The starting design is an antibody Fv modelled against a death-on-curing family toxin from a type II toxin-antitoxin system of Coriobacteriia.

Target: MIRPIEPLDKETILEIHRRKIAHFGGLDGVRDEGLLEAALAQPWQGFGGTELYPSIEEKAARLGYEVISQHPFADGNKRTGAAVIGVLLRAHGYRFKPRTEEFYDMVYGIADGSKSYDDLVSFVRANALR

Starting design: VH: QVQLQQSGAELVRPGTSVKISCKASGYSVRYRNIGWVKQRPGHGLEWIGDIFLFNGKTNYNEKFKGKATLTADTSSSTAYMQLSSLTSEDSAVYFCATGPGTFEYWGQGTTLTVSS VL: DIQMTQSSSSFSVSLGDRTTITCKASEDVENKVAWFQQKPGNAPRLLISGDGKLQTGVPSRFSGSGSGKDYTLSITSLQTEDVATYYCQQQHKPPSTFGGGTKLEIK

Predicted starting complex, target first:
């Protein structure tokens, strides 16, 4: 029996962000509460029983993409967005161990607009192992 | 325990409007759709539309545009459906539903009777 | 709109028998078919979601299959609690549409 995919709550992403700031430095805090809430919500949109992002890979990629590209935090958006992808995947029984340099290039590409959401989904699918 | 509690049965006259509520408890619907379904005796089930509670975005079955208006109060985890310009064809049981795929958890149904 | 046709409106089965309920779509729905059980006076209950997953608390004697336009719900070893009306639903294109229902009765 397959367990349902559950949203990441706001407190969890805030804790991930605090840990990334503590370890790597930067300004703590949320820059835009509305963008943070929208990023948390986006993976769950759908209509008429159809989800826009039905798989855990798609949901994880959507959340990470929105955090990296929309900058809801004062600093650490790339690091936090990268971390939440792994957190969601591992919470649903996946191992996510991409090569560090490849993941960095993906995350930086999302931040500067050279990589798309579709690029990130493909990357997550290639690196998420059950 | 997940519960969708709908407002009670309604007996109304043609040409009026009615507003049906659907309150979720035991399940976080903040980032979920609540869908609405009509069931008339002998006519099966019809999807009316759904609303994403976080931002109020709606998707309607075109058949019900102008008939149904979906709204939400995210802070109280409550969705609403208003039915306008009621006729006898609107007499039915109306359900709300939610969950990861919108139809995992259902309300108990609200019976609407439109009578002259 | 995509029409979902359940050609049998009702039929009788014996306890313990295997039975199937069919649902035909007016066009390919890419396996995005959900199945519901409804007993009189109750809301529908999701048995199999549109992604093919058997729902929590649904007995393993229920299964869904099909492709393209043709879909079936199978019930092995029918029990008295399985007496109900069953609906299919396509979730491929808006508006999401349901079949007309198939009522199972005990012989």
């Amino acid at each position: 029996m397959i367990r349902p995919i559950e949203p990441l709550d706001k407190e969890t992403i805030l804790e991930i962000h605090r840990r990334k700031i503590a370890h790597f430095g930067g300004l703590d805090g949320v820059r835009d509460e509305g963008l943070l809430e929208a990023a948390l919500a986006q993976p769950w949109q759908g209509f008429g029983g159809t989800e826009l992002y039905p798989s855990i890979e798609e949901k994880a990629a959507r959340l990470g993409y929105e955090v990296i590209s929309q900058h809801p935090f004062a600093d650490g958006n790339k690091r936090t967005g990268a971390a939440v992808i792994g957190v969601l995947l591992r919470a649903h029984g996946y191992r996510f161990k991409p090569r560090t340099e490849e993941f960095y290039d993906m995350v930086y590409g999302i931040a500067d607009g050279s990589k798309s959401y579709d690029d990130l989904v493909s990357f997550v699918r290639a690196n998420a192992l059950r | 325990q997940v519960q969708l509690q709908q407002s009670g049965a309604e007996l109304v006259r043609p040409g009026t409007s009615v507003k049906i509520s659907c309150k979720a408890s035991g399940y976080s619907v903040r980032y979920r759709n609540i869908g609405w379904v009509k069931q008339r005796p002998g006519h099966g089930l019809e999807w009316i539309g759904d609303i994403f509670l976080f931002n109020g975005k709606t998707n309607y079955n075109e058949k019900f545009k102008g008939k149904a208006t979906l709204t939400a109060d995210t802070s109280s985890s409550t969705a609403y459906m208003q039915l306008s310009s009621l006729t006898s064809e609107d007499s039915a049981v109306y359900f709300c539903a939610t969950g990861p795929g919108t139809f995992e958890y259902w309300g108990q149904g609200t019976t609407l009777t439109v009578s002259s | 709109d995509i029409q979902m046709t359940q050609s049998s409106s009702s039929f009788s089965v014996s306890l313990g028998d295997r039975t199937t309920i069919t649902c035909k779509a007016s066009e390919d729905v890419e396996n995005k078919v959900a199945w519901f059980q409804q007993k009189p006076g109750n809301a529908p209950r999701l048995l199999i979601s549109g992604d093919g997953k058997l729902q929590t608390g649904v007995p393993s004697r229920f299964s869904g299959s099909g492709s393209g336009k043709d879909y079936t719900l199978s019930i092995t070893s029918l029990q008295t609690e399985d007496v109900a009306t069953y609906y299919c639903q396509q979730q491929h294109k808006p508006p999401s549409t349901f079949g007309g229902g198939t009522k199972l009765e005990i012989k």

Binder residues carry the prefix H: (heavy chain) or L: (light chain) and are numbered sequentially along each chain; unprefixed residues belong to the target. All structures here, and all effects on binding, are computed rather than measured.

The Fv sits across a target helix and the loop that follows it. H:Y31, H:F52 and H:F54 gather around A41 and its neighbours, while H:R30 and H:R32 form salt bridges with E37 and E6. The loop segment F47, G48, G49 and T50 lies between the two chains, where H:D50 and L:S96 hydrogen-bond to the G48 backbone. Each variant is compared with the current lead, which at first is this design.

H:P100->R + L:Q91->L is likely to benefit binding. In CDR-H3, the proline only grazes P4 and E51, whereas arginine lies against W44 and forms a salt bridge with E51. In CDR-L3, leucine rests against T50, without the glutamine's G49 contact or backbone hydrogen bond. H:N33 gains contacts along W44 to G46, although the H:R32 salt bridge is lost. Arginine's reach and charge plausibly help, but this variant cannot separate the two changes. Both are carried forward.

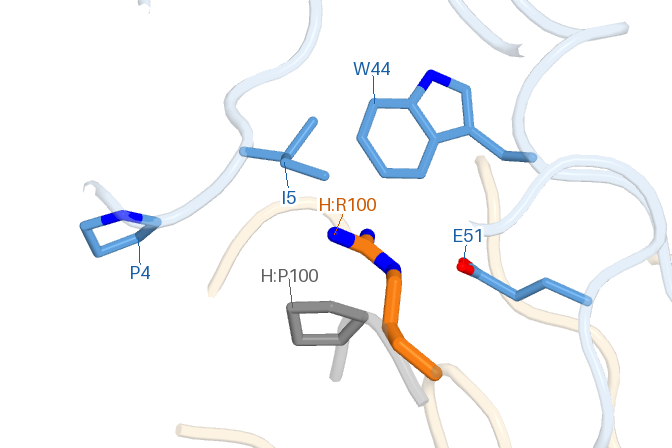
H:P100->R near P4, I5, W44 and E51, with the old side chain gray, the new one orange and target residues blue. The close-ups each come from a single predicted structure, whose polar contacts are dashed; the text goes by what most predictions agree on, which may be fewer bonds.

The H:F52->Y variant is predicted to be severely impaired. The CDR-H2 phenylalanine nestles against A41, W44 and Q45, and with tyrosine the complex can no longer be modelled reliably. This largely nonpolar patch may have neither room nor a partner for the added hydroxyl.

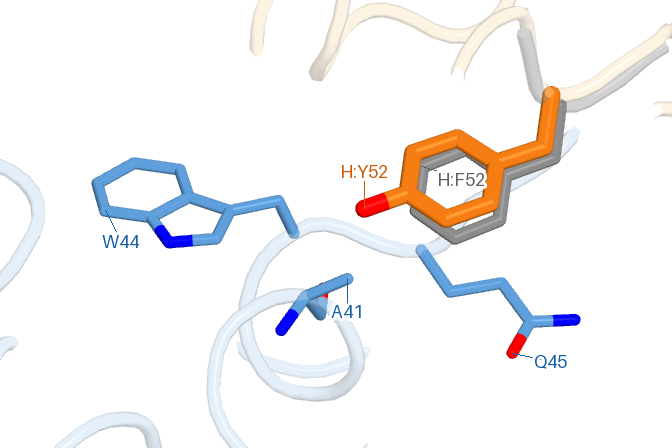
H:F52->Y beside A41, W44 and Q45, with the variant laid onto the earlier design's pose.

The H:Y27->F + H:R30->L variant is expected to lose affinity. Both changes strip polar groups from CDR-H1. Without its hydroxyl, H:27 gives up a hydrogen bond to E6 and touches P4 instead, and leucine offers nothing in place of the salt bridge to E37. H:Y31 also slips off A41 and W44. The acidic residues probably prefer polar partners, though either change could be responsible.

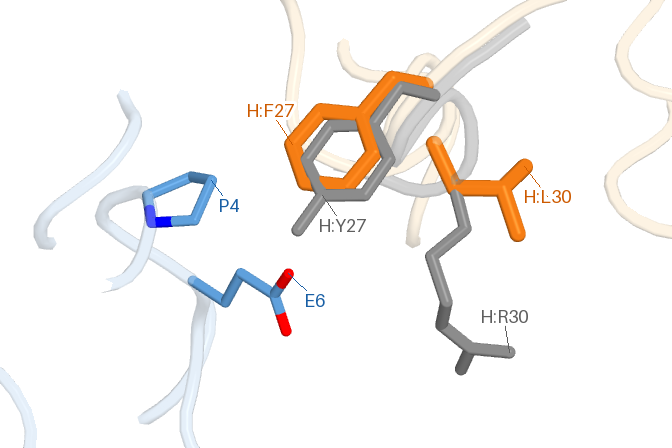
H:Y27->F + H:R30->L with P4 and E6, the old binder laid onto the new pose.

H:S28->T + L:S96->I is likely to be highly detrimental to binding. In the current lead these serines merely brush P7 and G48, respectively, yet the variant has no dependable binding mode. Such light contacts explain little, although a branched isoleucine might crowd the target loop.

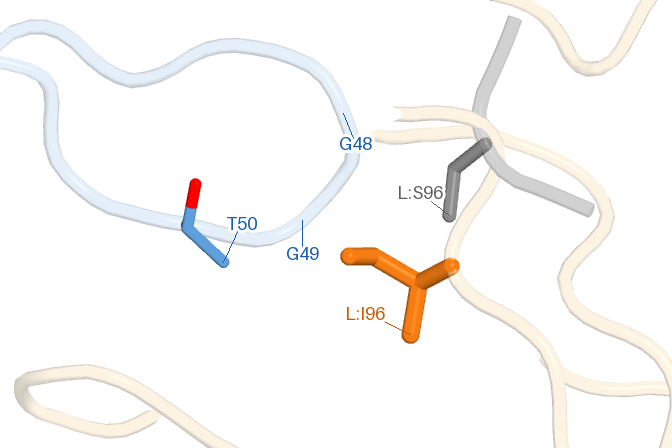
L:S96->I beside G48, G49 and T50.

Binding-wise, the H:S28->G + H:R30->G + L:Q89->F variant is predicted to be impaired. Neither glycine keeps a lasting contact, so the E37 salt bridge disappears again. In CDR-L3, phenylalanine cannot reproduce the glutamine's hydrogen bond to the G48 backbone. H:R100 also leaves W44, and new backbone bonds from H:D50 and H:N59 apparently do not compensate.

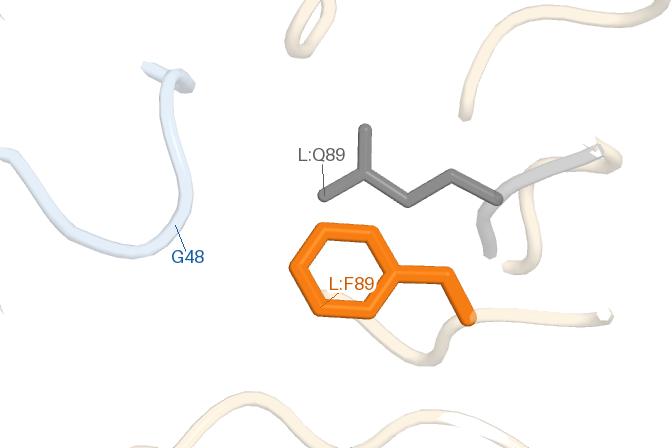
L:Q89->F next to G48.

The H:R100->H variant is expected to lose much of its affinity. Arginine spans W44 and E51, whereas histidine yields no trustworthy complex. Being shorter, more rigid and mostly uncharged, it probably cannot serve both partners.

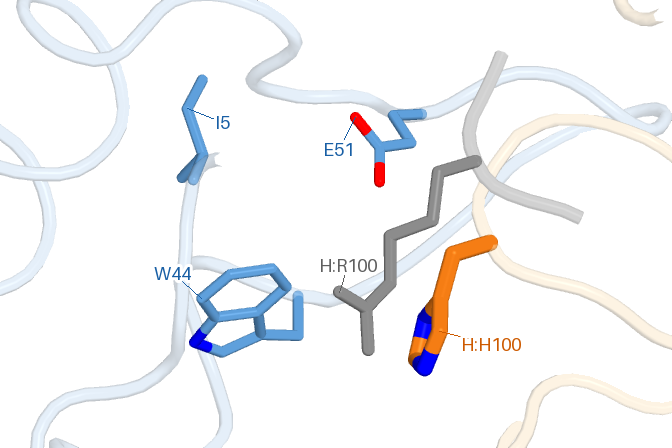
H:R100->H with I5, W44 and E51.

H:D50->T is likely to harm binding greatly. This CDR-H2 aspartate touches F47 and hydrogen-bonds to the G48 backbone; with threonine, the placement of the Fv becomes uncertain. Glycine has no side chain to grip, so a well-placed acceptor for its backbone NH may be hard to replace.

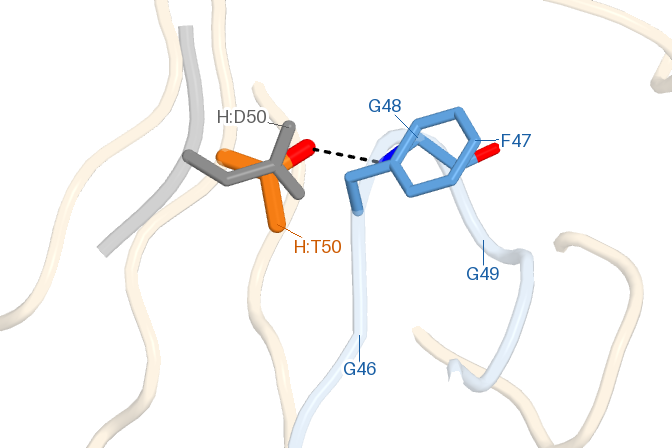
H:D50->T beside G46, F47, G48 and G49.

For H:F52->L, modelled binding is badly impaired. Leucine keeps the hydrophobic character of the residue facing A41, W44 and Q45, but no convincing complex emerges. Together with the tyrosine result, this suggests that the site needs phenylalanine's particular size and flat shape.

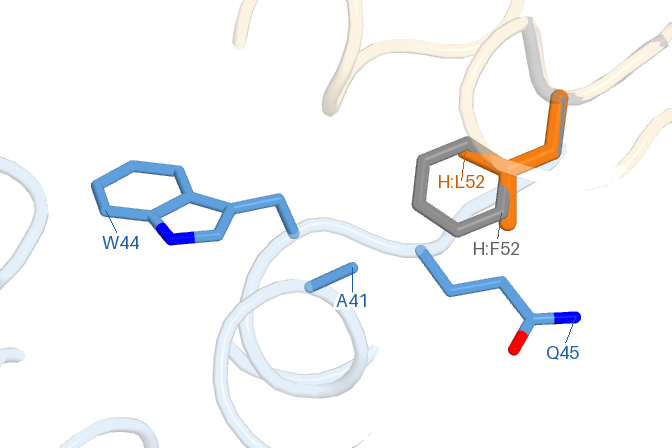
H:F52->L beside A41, W44 and Q45, with the variant laid onto the earlier design's pose.

The H:T102->G variant is expected to gain affinity. Either residue bonds to G49 backbone to backbone, so removing the side chain costs no contact. The gain appears at nearby H:R100, whose backbone now hydrogen-bonds with G49, T50 and E51. Glycine's flexibility and small size probably let CDR-H3 settle closer along the target loop. This variant becomes the current lead.

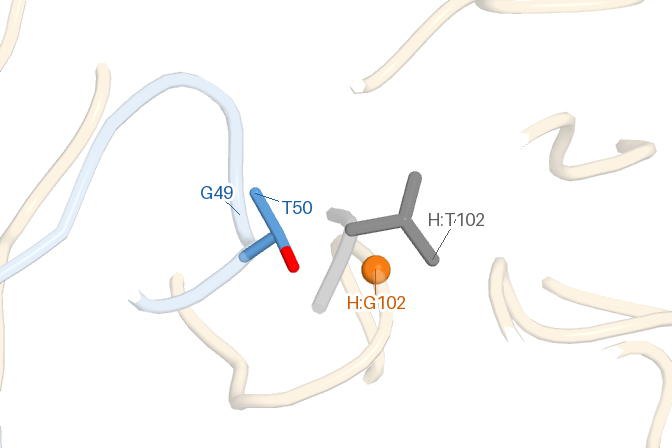
H:T102->G next to G49 and T50.

H:F54->V + H:G102->M + L:L91->W is likely to be very damaging to binding. The changes shrink the CDR-H2 residue covering E37, A38 and A41, restore a side chain beside G49, and put a bulky ring where leucine meets T50. No reliable complex is found. Lost helix coverage and crowding at the loop are both plausible causes.

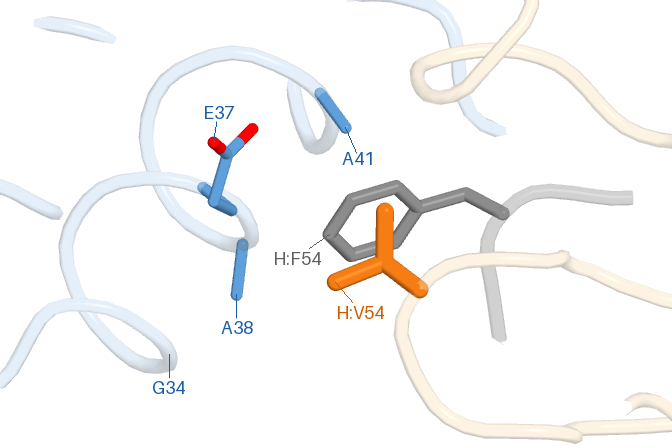
H:F54->V with G34, E37, A38 and A41.

Binding-wise, the H:N33->W + H:F103->Y + L:H92->R variant is predicted to be improved. In CDR-H1, tryptophan preserves the asparagine's hydrogen bond to the W44 backbone and still lies against Q45. Tyrosine covers G48 and G49 as phenylalanine does, and L:92 stays at the fringe of F47. H:R100 even loses its bond to T50, so the contacts do not account for the gain, though tryptophan's broader surface may contribute. All three changes join the lead.

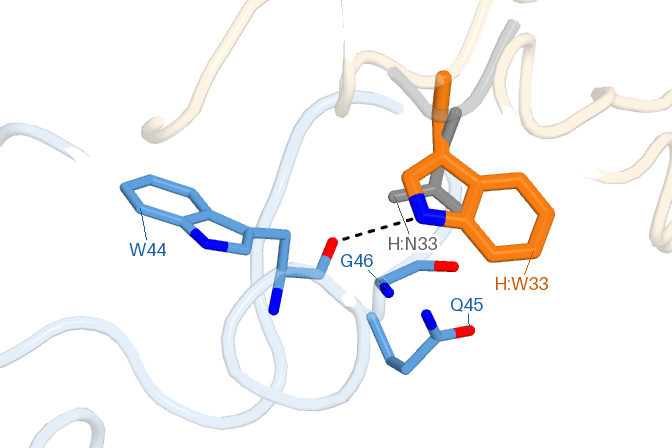
H:N33->W with W44, Q45 and G46.

The H:Y31->L variant is expected to lose affinity. This CDR-H1 tyrosine bridges P7, A41 and W44, while leucine reaches P7 and W44 but misses A41. The hydrogen bond from H:Y27 to E6 goes too. A long aromatic side chain seems better able to span the patch.

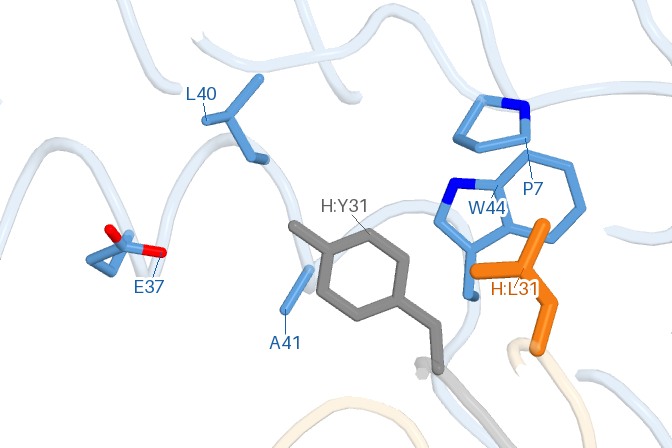
H:Y31->L among P7, E37, L40, A41 and W44.

H:R100->L is likely to be detrimental to binding. In the current lead, arginine hydrogen-bonds to the I5 backbone, lies against W44 and E51, and pairs its own backbone with G49 and E51. Leucine instead meets I2, R3 and P4, and CDR-H1 shifts its contacts toward that N-terminal stretch, losing ones at E6 and W44. As with histidine, the inference is that a shorter residue cannot match arginine's combination of reach and hydrogen bonding.

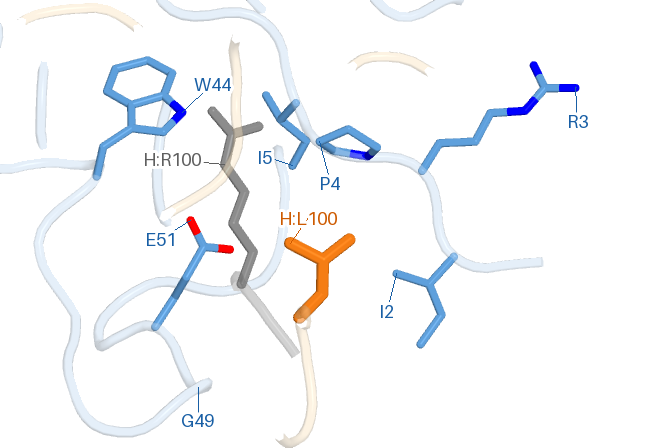
H:R100->L with I2, R3, P4, I5, W44, G49 and E51.

For L:L91->Q + L:P94->F, predicted binding is heavily impaired. The restored glutamine still touches T50 and hydrogen-bonds to the G48 backbone, and phenylalanine meets F47 as proline does. H:R100 loses its backbone bond to G49, but that hardly explains so large a drop. Replacing proline may alter the shape of CDR-L3, although neither change is tested alone.

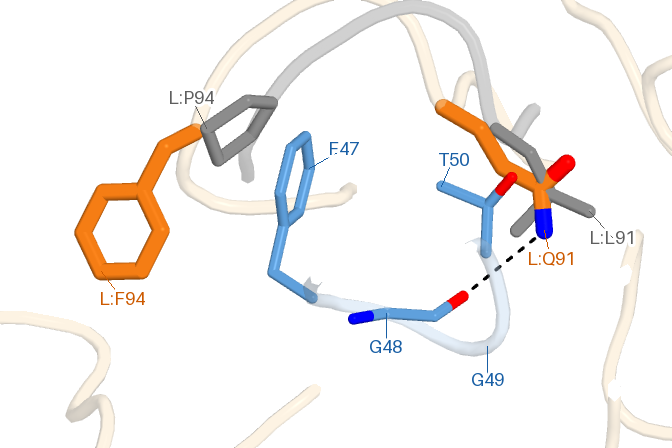
L:L91->Q + L:P94->F beside F47, G48, G49 and T50.

The H:S28->G + H:K57->N + H:Y103->F variant is expected to lose affinity. H:28 and H:57 are marginal contacts before and after, and the H:103 ring stays over G48 and G49. The clearer losses are indirect, with H:Y27 leaving E6 and H:Y31 leaving W44. Glycine may loosen CDR-H1, so the result does not show that the H:Y103 hydroxyl matters.

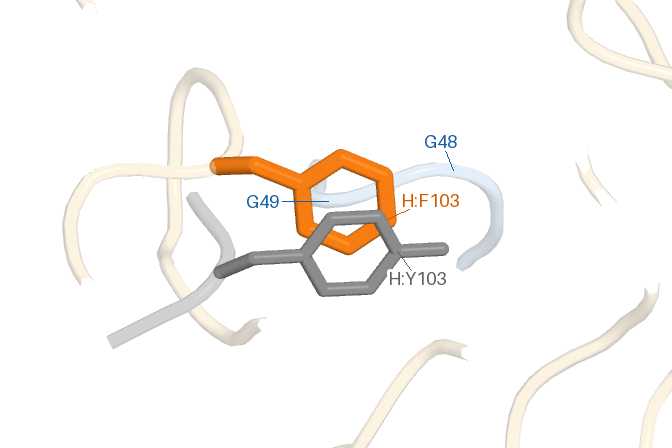
H:Y103->F over G48 and G49.

H:E104->A + L:K93->R is likely to benefit binding. H:104, in CDR-H3, makes no persistent contact in either form, and L:93, in CDR-L3, only skims F47, so direct contacts do not explain the gain. Removing a negative charge might suit a site that includes E6, E37 and E51. Both changes are kept.

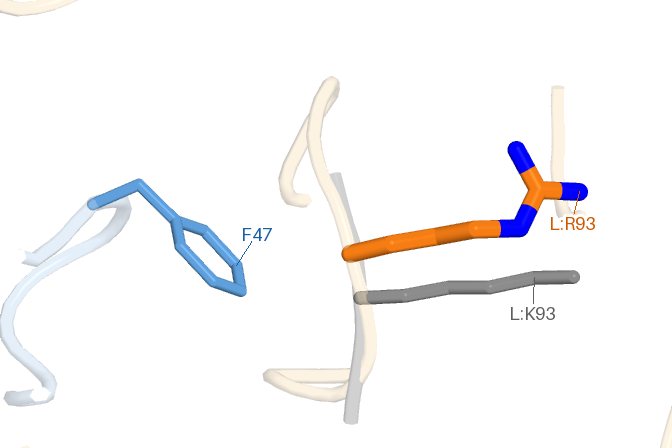
L:K93->R near F47.

That variant is the best overall, with a confidently modelled interface and predicted binding far better than the starting design's. It carries H:N33->W + H:P100->R + H:T102->G + H:F103->Y + H:E104->A + L:Q91->L + L:H92->R + L:K93->R.

Final design: VH: QVQLQQSGAELVRPGTSVKISCKASGYSVRYRWIGWVKQRPGHGLEWIGDIFLFNGKTNYNEKFKGKATLTADTSSSTAYMQLSSLTSEDSAVYFCATGRGGYAYWGQGTTLTVSS VL: DIQMTQSSSSFSVSLGDRTTITCKASEDVENKVAWFQQKPGNAPRLLISGDGKLQTGVPSRFSGSGSGKDYTLSITSLQTEDVATYYCQQLRRPPSTFGGGTKLEIK

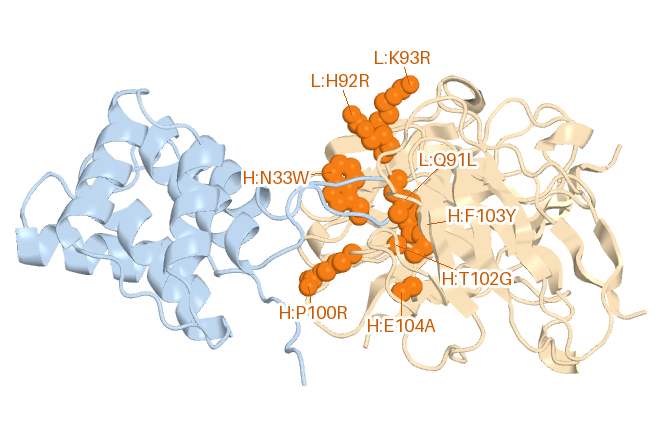
The whole final complex, with the target pale blue, the binder pale orange and side chains that differ from the start as orange spheres.

Against this target, the predictions favor aromatic side chains around A41 and W44. Single changes support phenylalanine at H:52 and tyrosine at H:31, and H:F54 and H:W33 complete that cover. They favor arginine at H:100, reaching I5, W44 and E51. Polar partners for the acidic edges, H:Y27 for E6 and H:R30 for E37, also look useful, though they are changed only in combination.

The glycine-rich loop appears to want close backbone hydrogen bonding, supplied by aspartate at H:50 for G48 and by glycines at H:101 and H:102 for G49. Around it, the best design keeps a ring at H:103, leucine at L:91, proline at L:94 and serine at L:96. The predictions argue against even conservative swaps at H:52, shorter residues at H:100 and threonine at H:50, and, less certainly, against added bulk where the two chains close around the loop.